Interviewer: The target is a glutaredoxin domain-containing protein from Pseudomonadota, with this sequence: MRVALALLLGLSSMGLTAQDFFASPQTDTPIVADDPVPAAFRERLHEPKVVLFSASWCDYCKLVQRQLDAANIAYLNLDIETDPLGKELRPLFPGGDFVPVTIIGDGVIYGADPNRIIALARQ

The starting minibinder is: DILKARLLKDKDGNAVAYISVFLKDGKLILDVERLRQDEDGNVEIIGAMQKPVESTEDGLDEILDEMVEVFKENGEVDSVEDIDFNN

Designer: All structures and changes in binding here are a computational model's predictions, not measurements.

Interviewer: What happens with K24L and K51Y in the binder?

Designer: That variant scores below its parent, the starting design. L24 still touches target W57, but loses lysine's hydrogen bond to that backbone and its salt bridge to target D59. Y51 keeps target D97 and F98 and adds G96, and the binder moves. Losing the polar contacts may hurt, but neither mutation is isolated.

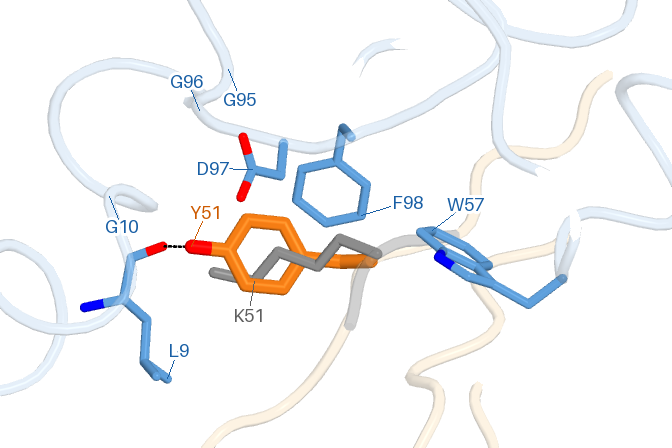
Close-up of K51Y near target G96, D97 and F98, with the old side chain gray, the new one orange and target residues blue. In every panel, a dashed line is a polar contact in that particular model; only those that persist from model to model count as bonds in the text.

Interviewer: And K24N with E73N?

Designer: The pair scores level with the parent. N24 keeps the hydrogen bond to target W57's backbone but gives up packing there and the D59 salt bridge, suggesting those are dispensable. Position 73 loses only a faint contact with target R2.

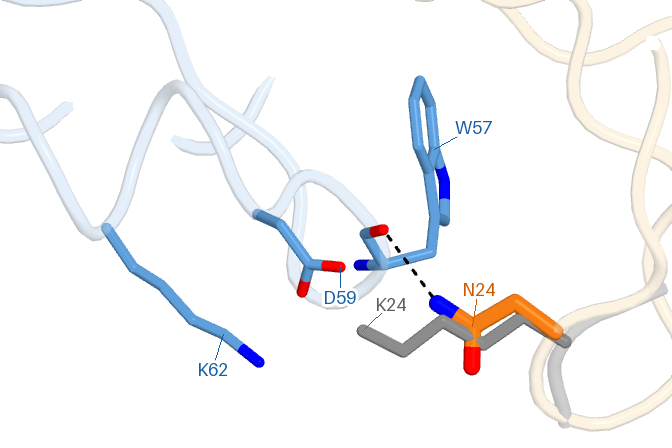
Close-up of K24N with target W57, D59 and K62.

Interviewer: What about M49P with N74Q?

Designer: They are predicted to destabilize the complex greatly. M49, in binder strand 4, lies against target F21, F98, Y110 and G111; proline loses all of them, and the binder docks differently. Q74 trades target A18 for glancing contacts with D59 and K62. Proline lacks a backbone NH and suits strands poorly, making it the likelier, though unproven, cause.

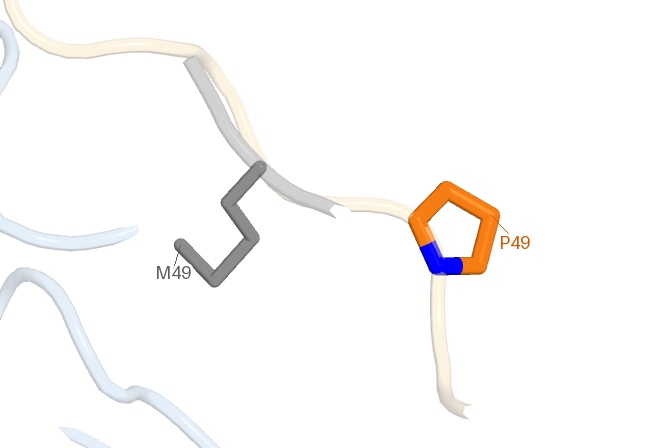
Close-up of M49P, with the old binder laid onto the new pose and no target residue near enough to draw.

Interviewer: How does V32F fare?

Designer: Predicted binding is about unchanged. Valine in strand 3 touches target F22 and F98, while phenylalanine keeps only F98. The binder resettles, losing some contacts while its I45 picks up target F21 and F22, so gains and losses may cancel.

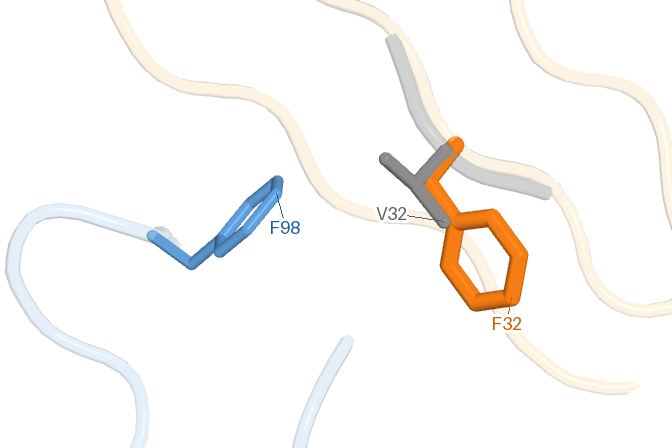
Close-up of V32F beside target F98, with the old binder laid onto the new pose.

Interviewer: And A48I, in strand 4?

Designer: It scores far below the parent. Like alanine, isoleucine rests against target Y60 and forms a backbone hydrogen bond with A112. However, binder E33 loses Y60, and binder Q50 loses its hydrogen bond to target D59's backbone. The branched side chain probably crowds this spot.

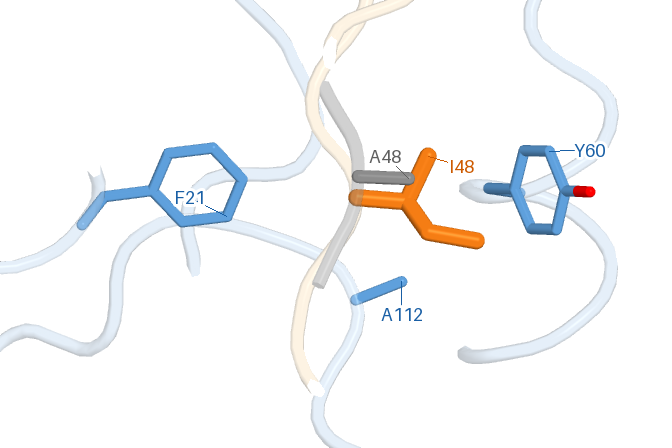
Close-up of A48I with target F21, Y60 and A112.

Interviewer: What do K51R and M67F do together?

Designer: They leave the variant about as likely to bind, by the model. R51 preserves the contacts with target D97 and F98. F67, on the binder's helix, keeps target F22 and F98 and adds M14, while binder K24 loses its hydrogen bond to W57. The extra bulk brings no net gain.

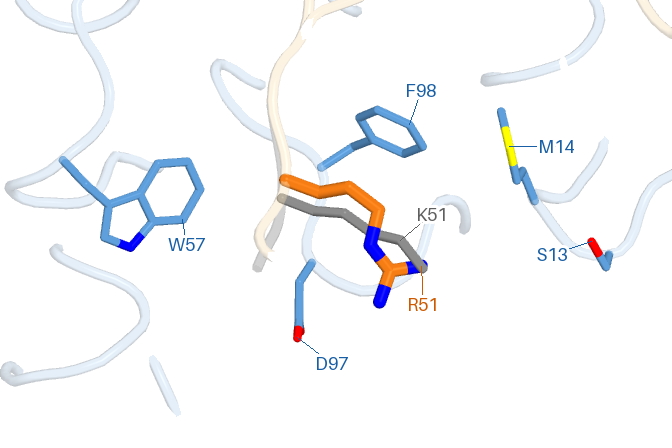
Close-up of K51R with target W57, D97 and F98.

Interviewer: And M67K?

Designer: The model makes it less likely to bind. Methionine touches both target F22 and F98; lysine keeps only F98, and the binder shifts. A charge probably sits poorly beside those aromatic rings.

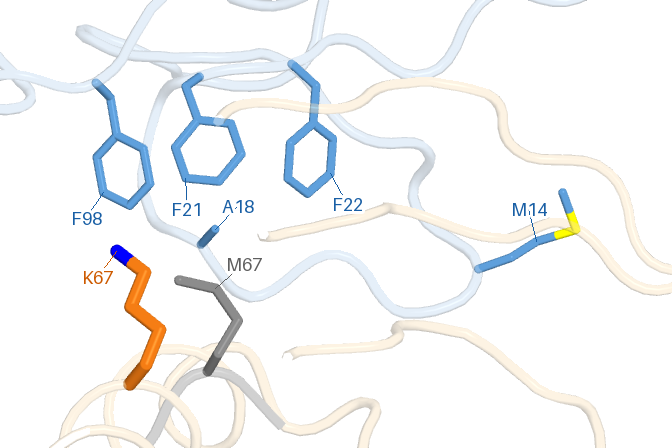
Close-up of M67K with target F21, F22 and F98.

Interviewer: What comes of K27E with Q50M?

Designer: The combination is predicted to destabilize the complex. Position 27 swaps a salt bridge with target E81 for a nearby like charge, though it gains a hydrogen bond to W57. M50 keeps target Y60 and the backbone bond to V99 and adds W57 and C58, but loses glutamine's hydrogen bond to D59. Either the repulsion or that lost bond could be responsible.

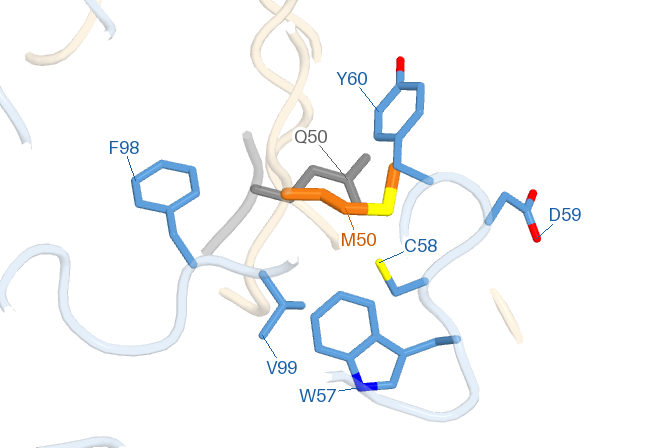
Close-up of Q50M with target W57, C58, D59, Y60 and V99.

Interviewer: How about A48T?

Designer: This variant falls far below the parent's score. Threonine retains the contacts with target Y60 and A112, but the binder moves, its D31 engaging Y60 as E33 stops lying against the ring. Threonine branches next to the backbone, as isoleucine does, which again suggests too little room.

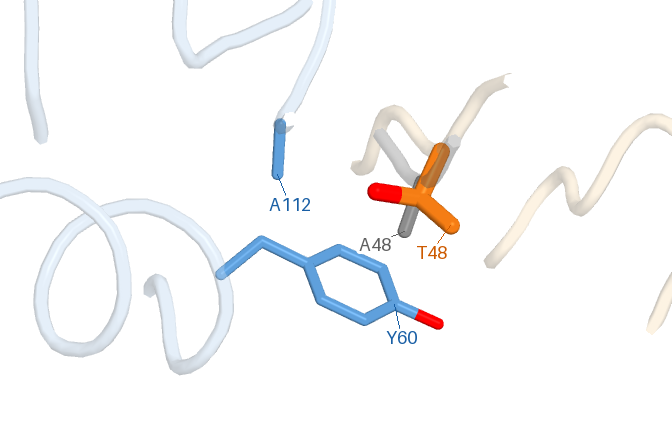
Close-up of A48T with target Y60 and A112.

Interviewer: And K51M with F71M?

Designer: Together they score below the parent. M51 still meets target D97 and F98, and M71 on the helix still meets F22, although the binder's position changes. These contacts don't explain the drop.

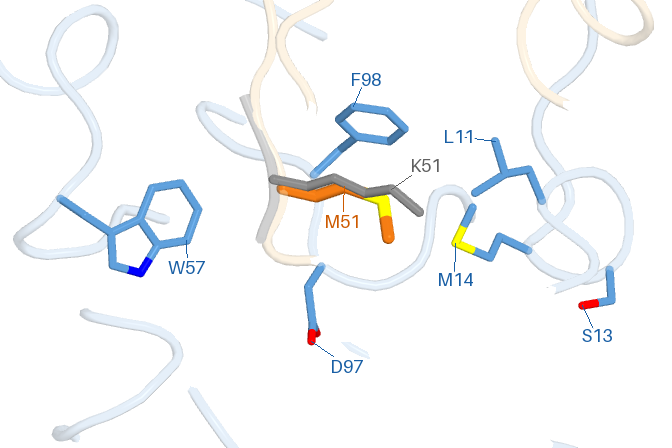
Close-up of K51M with target W57, D97 and F98.

Interviewer: What does E66K do on the helix?

Designer: It is predicted to stabilize the complex, and becomes the new parent. Neither glutamate nor lysine here holds a lasting contact with the target. The binder repositions, its I2, Y18 and E44 reaching target A4, L8 and A23, while contacts such as binder M49 with target F21 disappear. The benefit seems indirect, perhaps from the charge reversal near an acidic target surface.

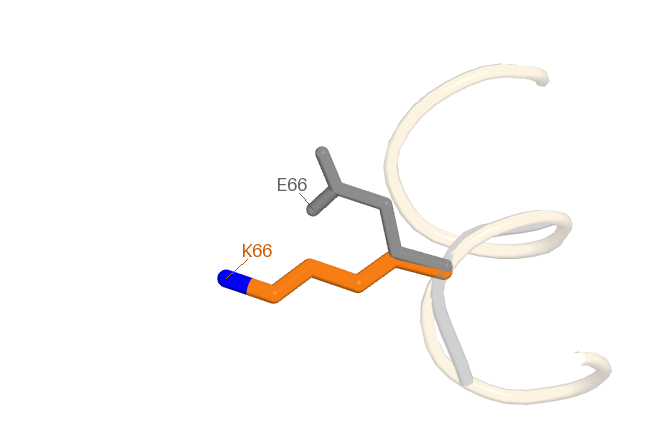
Close-up of E66K, with the old binder laid onto the new pose and no target residue within drawing range.

Interviewer: On that parent, what about M49A?

Designer: The score hardly moves. Alanine keeps target F98, gives up Y110 and G111, and touches F21 as the binder resettles. Methionine's length looks unnecessary, which suggests that losing it does not explain the earlier proline result.

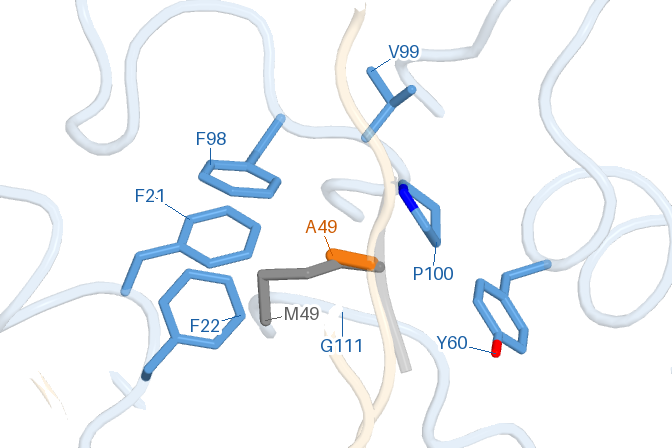
Close-up of M49A with target F21, F98 and G111, the old binder laid onto the new pose.

Interviewer: And G47S with P52K, both in strand 4?

Designer: That variant scores above the parent and replaces it. S47 only brushes target F22, Y110 and A112, where glycine grazed A112. K52 keeps proline's contact with target W57, drops D97 and forms a salt bridge with E81. The charge pair is an appealing explanation, but both replacements also generally suit strands better, and neither is isolated.

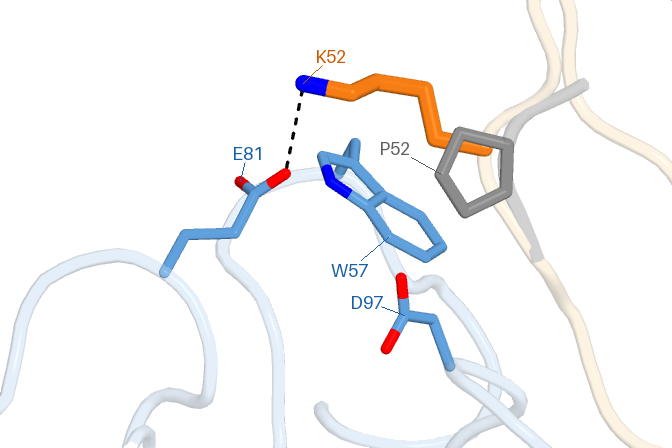
Close-up of P52K with target W57, E81 and D97.

Interviewer: What happens with K51A and G59E?

Designer: They score on a par with the new parent. A51 keeps target F98 but no longer reaches D97, and binder M49 picks up target Y110. Position 59, on the helix, stays out of the interface either way.

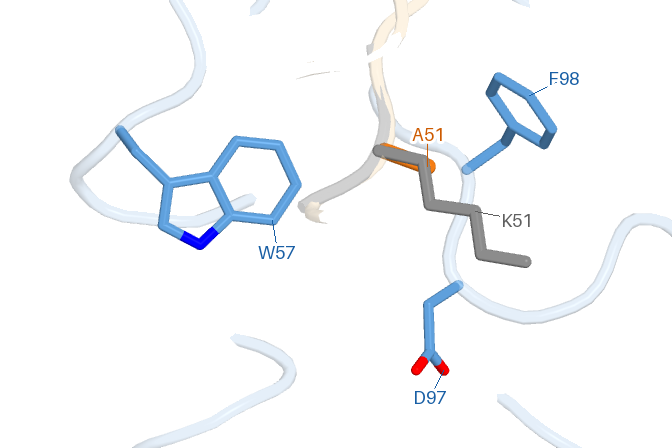
Close-up of K51A with target W57, D97 and F98.

Interviewer: And K51A with M67N?

Designer: By the model, binding is neither more nor less likely. A51 again loses target D97. In this parent M67 touches only target F98, and asparagine just skims it. Position 67 apparently tolerates a small, neutral polar residue here, although lysine hurt in the starting design.

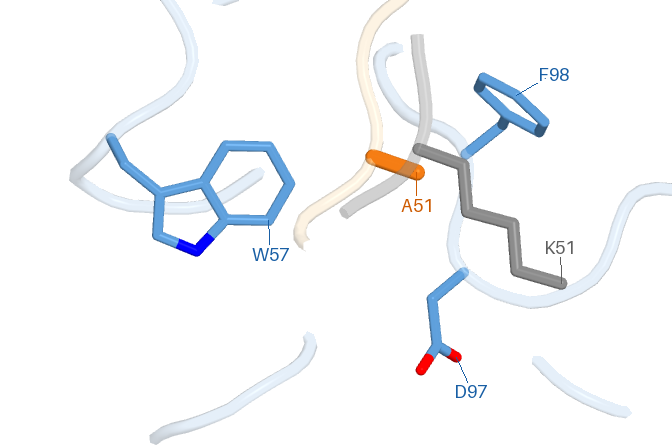
Close-up of K51A beside target W57, D97 and F98.

Interviewer: How does A48S do?

Designer: It comes in below the parent. Serine keeps target Y60 and the backbone bond to A112 but loses F22. The binder shifts, and its I45 loses contact with F22 and a backbone bond to target F21. Even an added hydroxyl seems unwelcome, perhaps because this spot is both tight and nonpolar.

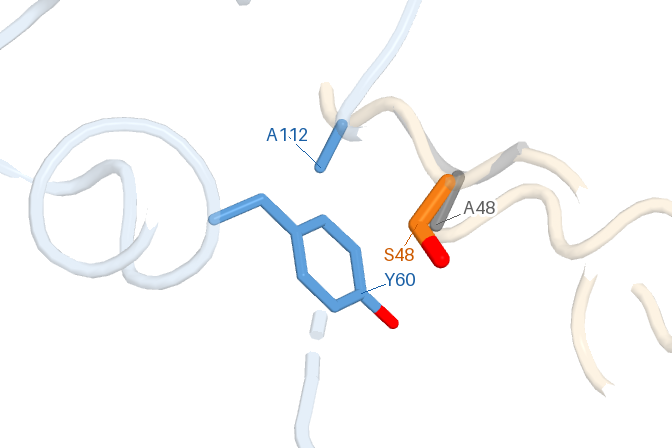
Close-up of A48S with target Y60 and A112, the old binder laid onto the new pose.

Interviewer: What about K51A alone?

Designer: It is predicted to leave the complex about as stable. Alanine holds on to target F98 and releases D97, so lysine's contact with D97 appears to add little.

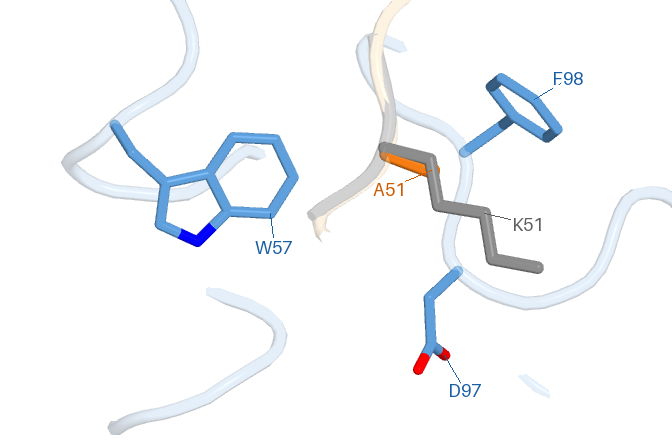
Close-up of K51A with nearby target residues W57, D97 and F98.

Interviewer: And L30K with I45S?

Designer: The variant is less likely to bind, by the model. L30 rests on target F98, whereas K30 forms a salt bridge with target D28. I45 lies against target F21 and F22 and makes backbone hydrogen bonds with F21 and A23; serine loses all of this, and the binder docks another way. Removing hydrophobic cover from those rings is a plausible cause, though the two effects can't be separated.

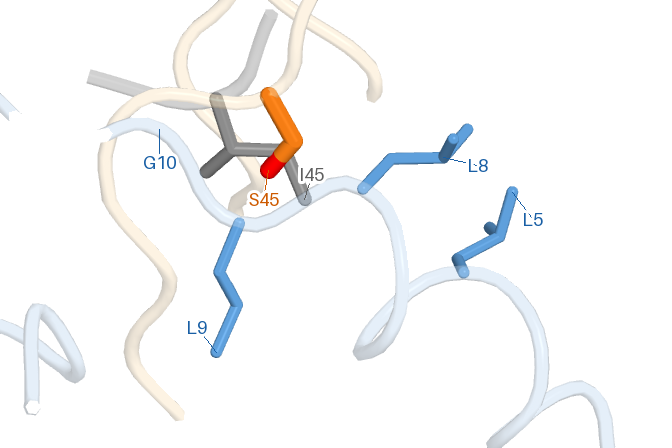
Close-up of I45S near target L5, L8, L9 and G10, with the old binder laid onto the new pose.

Interviewer: Which design is best overall?

Designer: The one carrying E66K, G47S and P52K. It scores far above the start, with a confidently predicted interface, and its sequence is: DILKARLLKDKDGNAVAYISVFLKDGKLILDVERLRQDEDGNVEIISAMQKKVESTEDGLDEILDKMVEVFKENGEVDSVEDIDFNN

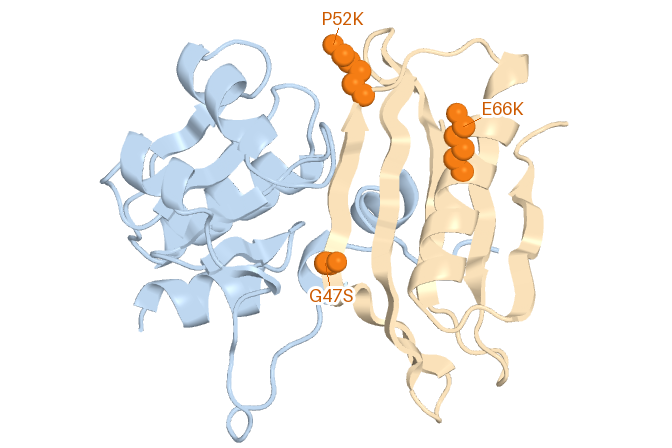
The whole final complex, with the target pale blue, the binder pale orange and side chains that differ from the start as orange spheres.

Interviewer: So what does this target want from a binder?

Designer: The predictions favor a strand that hydrogen-bonds to the target's backbone, with binder I45 meeting target F21 and A23, A48 meeting A112, and Q50 meeting V99 and D59. Alanine at 48, against target Y60, is the clearest preference, since isoleucine, threonine and serine all score lower.

Evidence from paired mutations also favors hydrophobic side chains at binder 30 and 45, covering target F98, F21 and F22, and lysine at 52 near target W57 and E81, alongside serine at 47. Lysine at 66 helps, apparently indirectly. Binder positions 49 and 51 accept alanine, and extra bulk at 32 gains nothing.

The model argues against enlarging position 48 or placing lysine at 67. Less certainly, it argues for keeping glutamine at 50 and a hydrogen-bond donor at 24, and for avoiding proline at 49 and a negative charge at 27 facing target E81.